The target is a ferritin/DPS domain-containing protein from unclassified Chloroflexota.

Target sequence, possibly one domain of the protein: MTQALQTHPISDTAVALQETLVELIDLSLQTKQAHWNVAGPNFKPLHELLDEFTDGYRGWYDEVAERLAAIGVAPDGRTATVAANSPLAPLPAGQLDDRALVALVEERVAGVAGRVRGRMERLGEHDLVTQDLLIGIVHGLEKQVWMLRAQRS

Starting minibinder: NVEDYRERLELLRSFLAKLERRLAEADPGDVERRARLRRHIREVREEIAEVERELRAAERRERRRQQ

Predicted starting complex, target first:
């Protein structure tokens, strides 16, 4: 047993989880906003798909918050925190053209997927339980990107 | 479309193999972690089955266009 294994692993894990929590909350809000405001020939399939995406983010961010609590860190999902710390650009206000909306949502989901993957890889050997959680979230986000790319044709 | 489904299947199969290896290497006493891994494995297997059905349908459409 080595003594070096315990240099600040909890704080790195907590940072990764809290950053992921913020982004998933923001995605849930943006995809719901898009769900309400999408217009154009592809309205109905996008209206439904965006609501499914929103439900996905809500499930994932609840798991992330529960993992934070399990490691002794209070999750912070307050709107002021999300507004201050999310790296996501906000959606344009108002009605959203269906083709423009697909590109905007894809960009945001792909960005979150890349950042969560980076956090997952940096955590590697320090917290296998958290890494397993983030692996599943990255897989789900990448599936959403694949689905959005299929919509652009 | 056929090639897009084939690429998706390769990614899913590679991901499944990764999860199965993680489960095999997991401490038998780590019940919570093993349960999460099993759930993810089940979900990926279901996705593979779904994409396999879509691929077969796409291949049949492709054969009809060529005949």
């Amino acid at each position: 047993m080595t003594q070096a294994l315990q240099t600040h692993p909890i704080s790195d894990t907590a940072v990764a989880l809290q950053e992921t929590l913020v982004e998933l909350i923001d995605l849930s809000l943006q995809t719901k906003q898009a769900h309400w405001n999408v217009a154009g020939p592809n309205f109905k399939p996008l209206h439904e798909l965006l609501d499914e995406f929103t439900d996905g983010y809500r499930g994932w961010y609840d798991e992330v918050a529960e993992r934070l609590a399990a490691i002794g860190v209070a999750p912070d999902g307050r709107t002021a925190t999300v507004a201050a710390n999310s790296p996501l650009a906000p959606l344009p206000a108002g009605q959203l053209d269906d083709r423009a909306l697909v590109a905007l949502v894809e960009e945001r989901v792909a960005g979150v997927a890349g950042r969560v993957r980076g956090r997952m890889e940096r955590l590697g050997e320090h917290d296998l339980v958290t890494q397993d959680l983030l692996i599943g979230i990255v897989h789900g986000l990448e599936k959403q990107v694949w689905m959005l790319r299929a919509q652009r044709s | 479309n056929v090639e897009d489904y084939r690429e998706r299947l390769e990614l899913l199969r590679s991901f499944l193999a990764k999860l199965e290896r993680r489960l095999a290497e997991a401490d038998p006493g780590d019940v919570e972690r093993r349960a999460r891994l099993r759930r993810h494995i089940r979900e990926v297997r279901e996705e593979i089955a779904e994409v396999e059905r879509e691929l077969r349908a796409a291949e049949r459409r492709e054969r009809r266009r060529q005949q």

The structures and binding changes described here were predicted by computation, not observed in experiments.

The first step, R33->F in the binder's second helix, had a negative predicted effect. The substitution exchanged a flexible, charged side chain for an aromatic ring. Neither this variant nor the starting sequence could be placed reliably on the target, so no contacts explained the difference, and the start remained the working design.

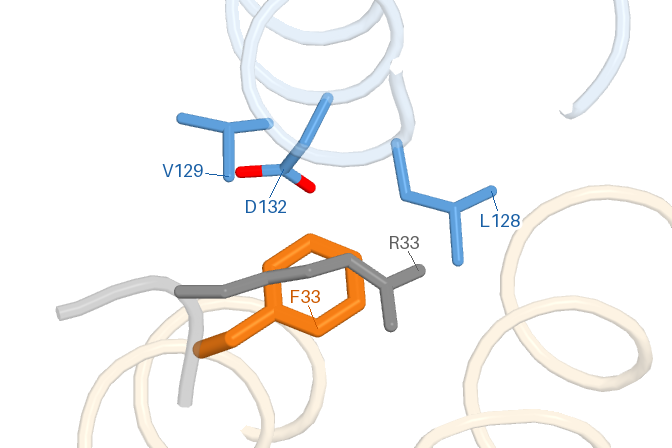
Binder substitution R33->F is shown near target L128, V129 and D132, with the old side chain gray, the new one orange and the target's residues blue. In every panel, a dashed line is a polar contact in that particular model; the text goes by what most predictions agree on, which may be fewer bonds.

With V44->F, also in the second helix, the binder underperformed in silico. Phenylalanine offers more nonpolar surface than valine but needs more room. The binding mode stayed uncertain, leaving no way to judge that trade, and V44 was retained.

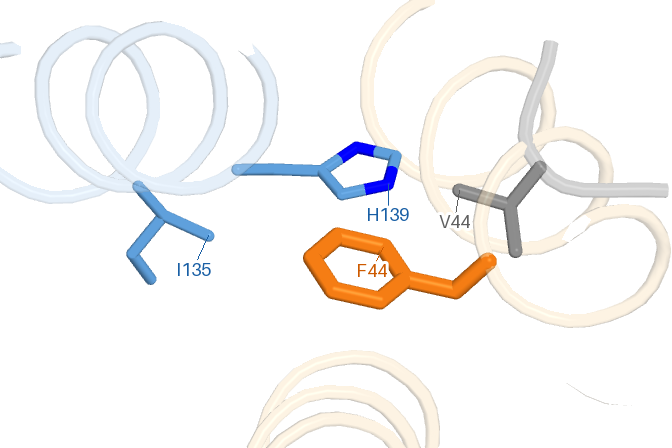
Binder substitution V44->F is shown with target I135 and H139.

The next step combined H40->R/E47->V, and predicted affinity was lower. Adding a positive charge and removing a negative one made the second helix more basic, but the complex remained poorly defined. Neither substitution could be blamed individually, and both were dropped.

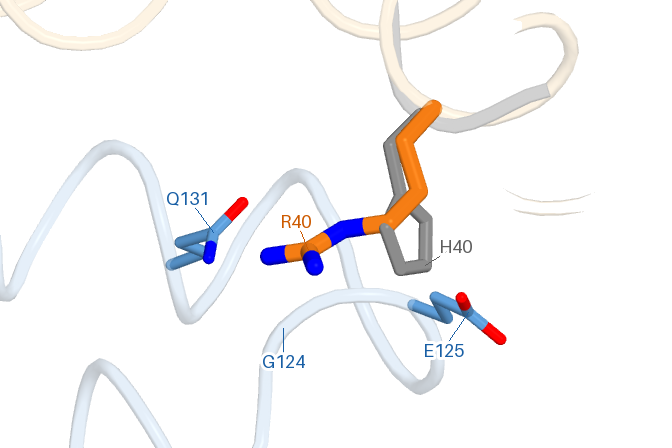
Binder substitution H40->R is shown with target G124, E125 and Q131, with the old binder superimposed on the new pose.

R33->Y was predicted to destabilize the complex. Tyrosine adds a hydroxyl that can form hydrogen bonds to the ring already tried here, yet the binder still found no dependable orientation. The arginine stayed.

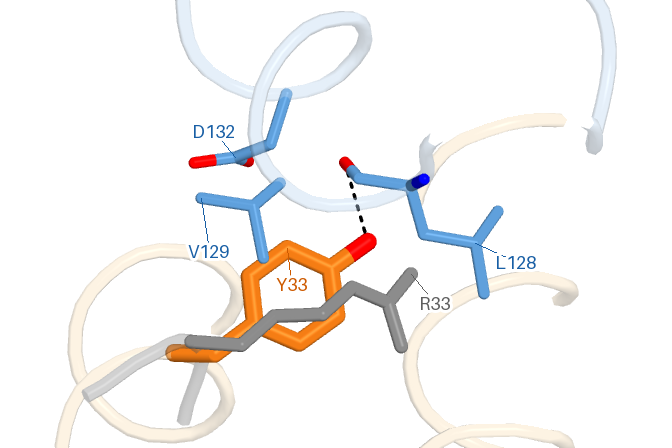
Binder substitution R33->Y is shown with target L128, V129 and D132.

For R33->H, the predicted effect was negative. A smaller, more polar ring also left the placement unresolved. Every ring tried at this position had fallen short of arginine, although without a trustworthy structure that said little about what the site preferred.

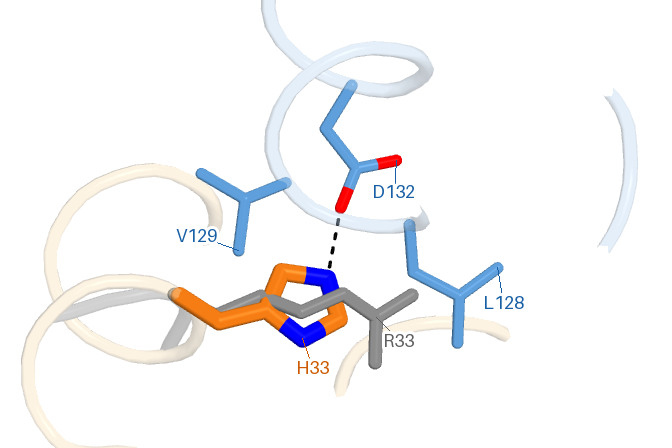
Binder substitution R33->H is shown with target L128, V129 and D132.

R22->F/R39->A came next, and the modelled interface improved greatly. The binder now adopted a well-defined position. Its F22, in the first helix, lay against target M120, Q131 and I135, while its A39, in the second, made no lasting contact with the target.

Methionine and isoleucine offer a nonpolar surface that suits a phenyl ring better than a charged arginine tip, so F22 plausibly supplied an anchor. A39 may also have helped, by favoring the helix or removing excess positive charge. The substitutions were never tested apart, so the credit belonged to the pair, and both entered the working design.

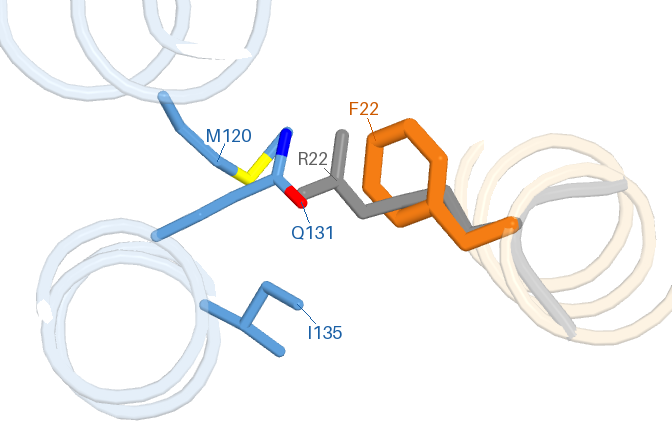
Binder substitution R22->F is shown with target M120, Q131 and I135, with the old binder superimposed on the new pose.

After L11->F/R36->K, predicted affinity was essentially unchanged. In the binder's first helix, F11 rested against target E142 as the leucine had. In the second, K36 still touched target D132 but lacked the salt bridge that R36 had made. Elsewhere, binder S14 gained a hydrogen bond to target R117, and binder V44 lost contact with target H139. These gains and losses may have cancelled out. Neither substitution was kept.

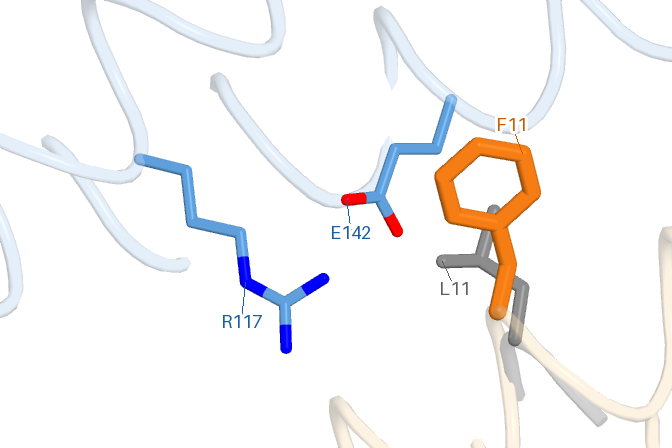
Binder substitution L11->F is shown with target R117 and E142.

R33->F was then applied to the working design, and the variant outperformed it in silico. Binder R33 had lain against target L128 and formed a hydrogen bond to target Q131. The phenylalanine gave up that bond but contacted both L128 and D132, and D30, in the binder's connecting loop, also came to rest on L128.

Better coverage of this leucine probably outweighed the lost polar contact, and F33 was carried forward. The same substitution had fared poorly in the starting sequence, which suggested that the ring was useful only once the rest of the binder held it in place.

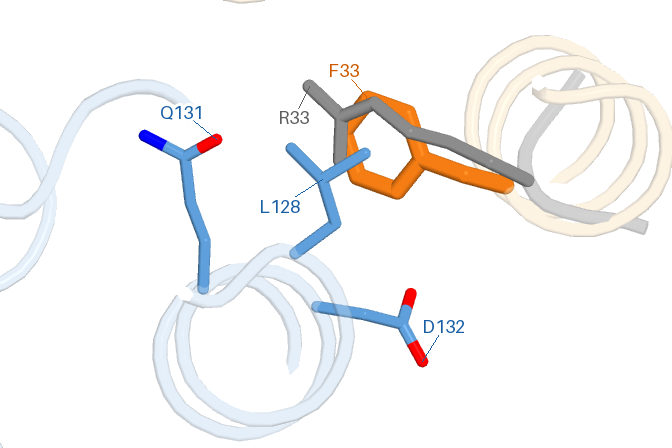
Binder substitution R33->F is shown with target L128, Q131 and D132.

The modelled interface deteriorated with R8->F, in the first helix. Both the old and the new binder side chain lay against target K143 and W146, so the contacts did not explain the decline. An arginine can lay its long chain and flat, charged end along a tryptophan while staying partly in water, which a rigid phenyl ring may not have matched. R8 was retained.

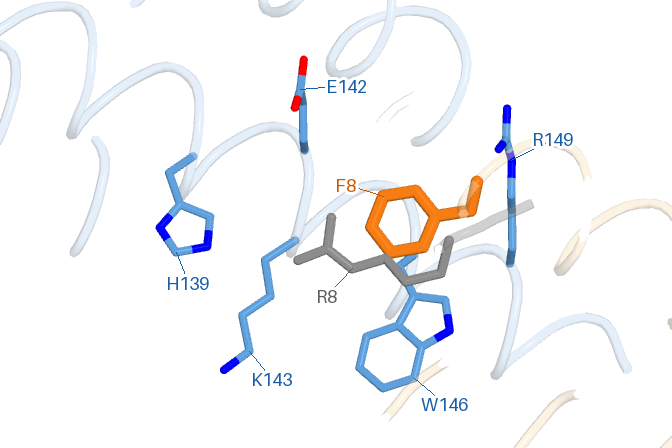
Binder substitution R8->F is shown with target H139, E142, K143, W146 and R149.

D4->E, near the start of the first helix, was neutral in silico. Binder D4 had formed a hydrogen bond to S153, the target's terminal residue, whereas the longer glutamate only grazed target W146, R149 and A150. The negative charge was preserved, and that particular hydrogen bond appeared to be dispensable. With nothing gained, D4 stayed.

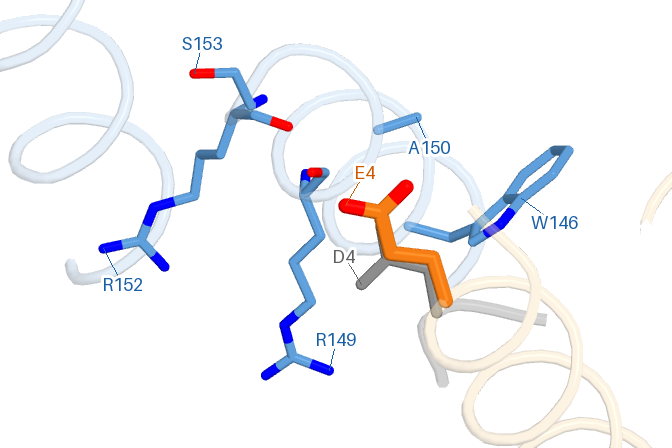
Binder substitution D4->E is shown with target W146, R149, A150, R152 and S153.

The step E43->K left predicted affinity about where it was. Glutamate and lysine at this position in the binder's second helix both made only glancing contact with target H139. Tolerance of a full charge reversal suggested that the side chain did little electrostatic work at the interface. The working design kept E43.

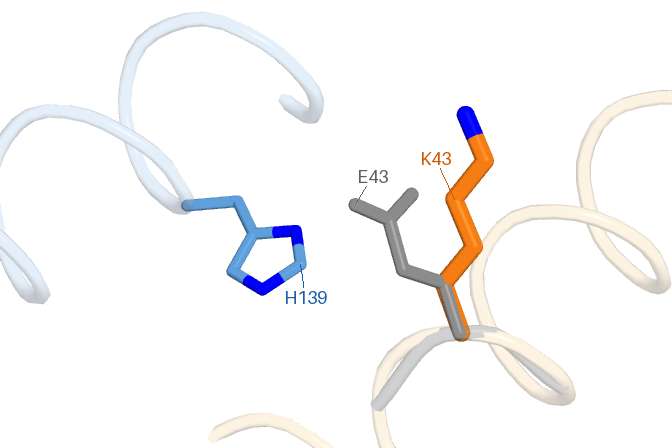
Binder substitution E43->K is shown with target H139.

L19->Q, in the first helix, was predicted to destabilize the complex severely. Binder L19 had fitted against target I135, but glutamine merely brushed I135 and D132, and the binder shifted on the target. Other contacts disappeared as well: binder K18 left target E121, F22 left target M120, and D30 left target L128.

A polar amide is a poor substitute for leucine against a hydrocarbon side chain. The spread of the losses suggested that L19 helped to seat the surrounding interface, and it was retained.

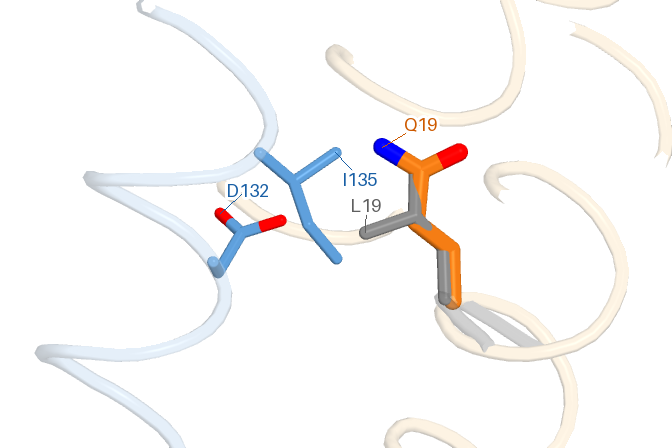
Binder substitution L19->Q is shown with target D132 and I135, with the old binder superimposed on the new pose.

For L19->D, predicted affinity was far lower. The leucine's contact with target I135 gave way to a complex with no reliable arrangement at all. Aspartate is short, charged and costly to remove from water, and it is also a weaker helix former. Together with the glutamine result, this pointed to a need for a nonpolar side chain at position 19. The substitution was discarded.

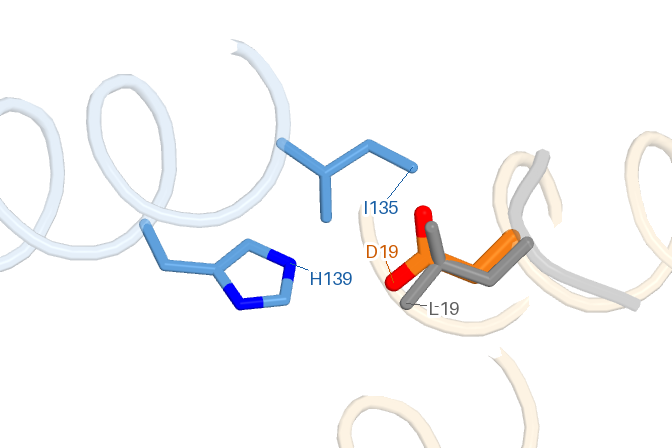
Binder substitution L19->D is shown with target I135 and H139.

With E47->L, in the second helix, the binder underperformed by a wide margin in silico. Binder E47 had formed a hydrogen bond to target H139, which a leucine side chain cannot do, and the variant no longer docked convincingly. The glutamate's polar contact may therefore have helped to fix the second helix on the target. The earlier pair containing E47->V agreed with this reading, though it could not establish it. E47 stayed.

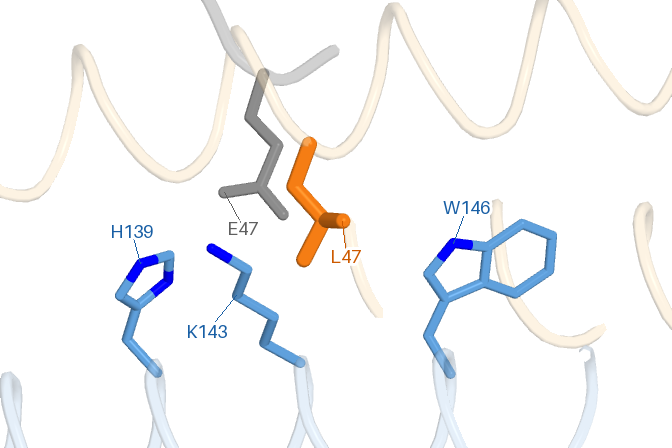
Binder substitution E47->L is shown with target H139, K143 and W146.

The paired substitutions R8->Q/F15->W had a strongly negative predicted effect. In the working design's first helix, R8 lay against target K143 and W146, and F15 nestled among target M120, I135, V138 and H139. With both replaced, the binding mode became uncertain.

Tryptophan may have been too bulky for the space that phenylalanine filled, and glutamine lacked arginine's reach and charge. Either or both could have been responsible, and neither was carried forward.

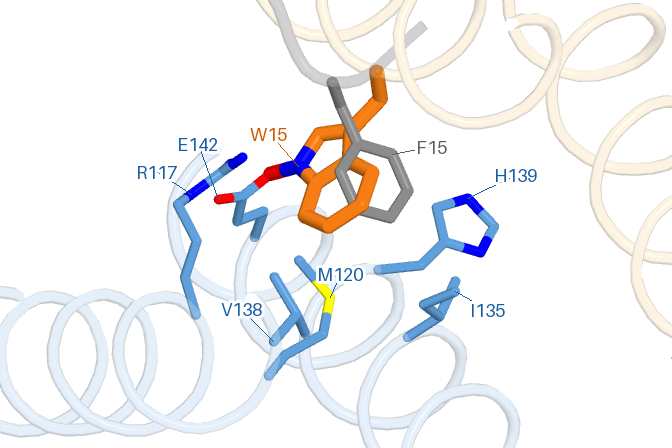
Binder substitution F15->W is shown with target R117, M120, I135, V138, H139 and E142.

E43->P lowered predicted affinity. The binder's light touch on target H139 at this position vanished, and binder D30 lost target L128. Binder F33 picked up a contact with target Q131, but binder E25 came close to the like-charged target E125.

Because lysine had been tolerated here, losing the glutamate's charge was an unlikely cause. Proline lacks the backbone hydrogen that a helix needs for its regular bonding, so it more probably disturbed the second helix and the contacts that depended on it. It was not kept.

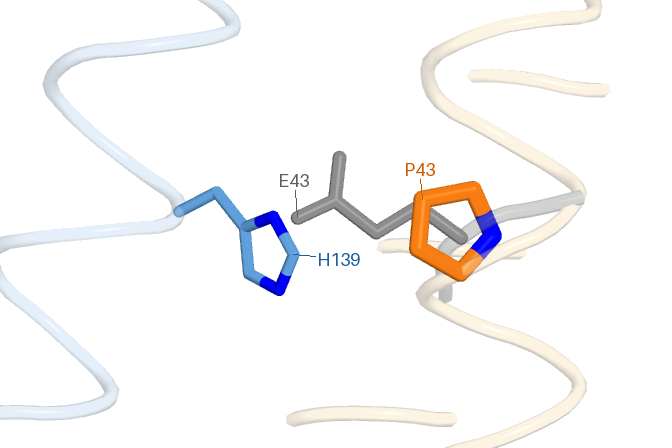
Binder substitution E43->P is shown with target H139.

When Y5->R was introduced into the first helix, the modelled interface deteriorated. Binder Y5 had rested against target W146, which the arginine scarcely reached. The tyrosine's broad ring probably covered the tryptophan better than a flexible, charged chain could from this position. Y5 remained, one helical turn from R8, where the preference had run the other way.

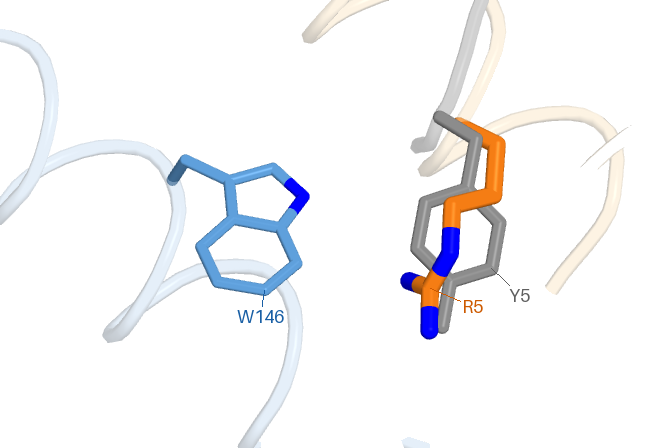
Binder substitution Y5->R is shown with target W146.

L11->M was predicted to stabilize the complex. In the working design, binder L11 only skimmed target R117 and E142, whereas methionine settled against E142 and reached target V145.

Its unbranched, flexible side chain could probably follow the hydrocarbon portion of the glutamate to the nonpolar valine. F11 had contacted E142 without reaching V145, which hinted that shape mattered more than bulk, although that variant had also carried K36. M11 joined the working design.

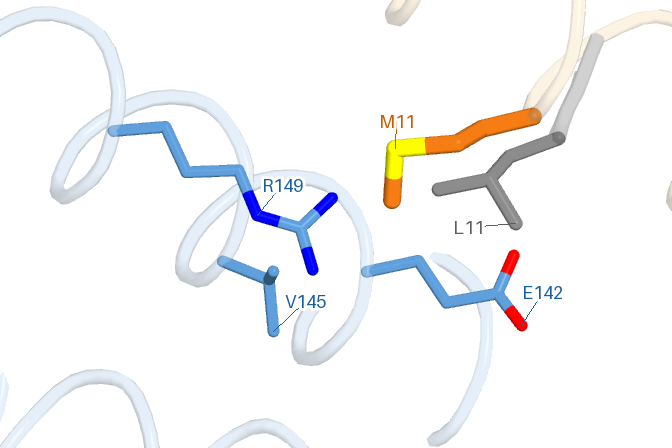
Binder substitution L11->M is shown with target E142, V145 and R149.

R8->F was tried with M11 in place, and predicted affinity was much lower. As before, the binder's ring contacted the same target residues as the arginine, K143 and W146. New salt bridges even appeared, from binder K18 to target E121 and from binder E47 to target K143. The contacts did not account for the drop, a reminder that added interactions need not mean a better complex overall. R8 was retained.

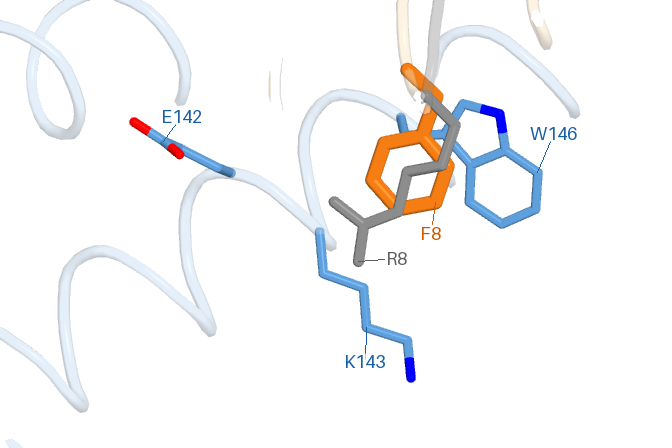
Binder substitution R8->F is shown with target E142, K143 and W146.

The best design overall carried L11->M/R22->F/R33->F/R39->A. It far outperformed the start in silico and had a confidently modelled interface.

Final minibinder: NVEDYRERLEMLRSFLAKLERFLAEADPGDVEFRARLRAHIREVREEIAEVERELRAAERRERRRQQ

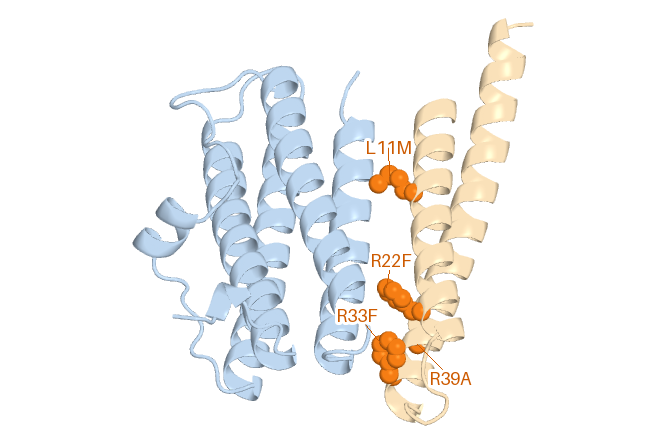
The whole final complex is shown with the target pale blue, the binder pale orange and the side chains that differ from the start as orange spheres.

For this target, the predictions favored a nonpolar core supplied by the binder's first helix. F15 sat among target M120, I135, V138 and H139, L19 met I135, and F22 covered M120, E121, Q131 and I135. Flexible M11 extended this surface to target E142 and V145. Toward one end, target W146 was best served by aromatic Y5 and long, charged R8. Toward the other, F33 and D30 covered target L128, with the ring helping only once the binder had a defined position.

Polar contacts surrounded that core in the final model. Binder D4 and E7 formed salt bridges with target R152 and R149, respectively, and S14 formed hydrogen bonds with target R117. From the second helix, R36 and H40 engaged target D132, and E47 formed a hydrogen bond to target H139. Of these, the glutamate at position 47 had the clearest support from a single substitution.

The predictions tolerated a longer acid at binder position 4 and a charge reversal at 43. They disfavored polar or charged side chains at 19, leucine at 47, phenylalanine at 8, arginine at 5 and proline within the second helix. Tryptophan at 15 also called for caution, although it was tested only alongside another substitution.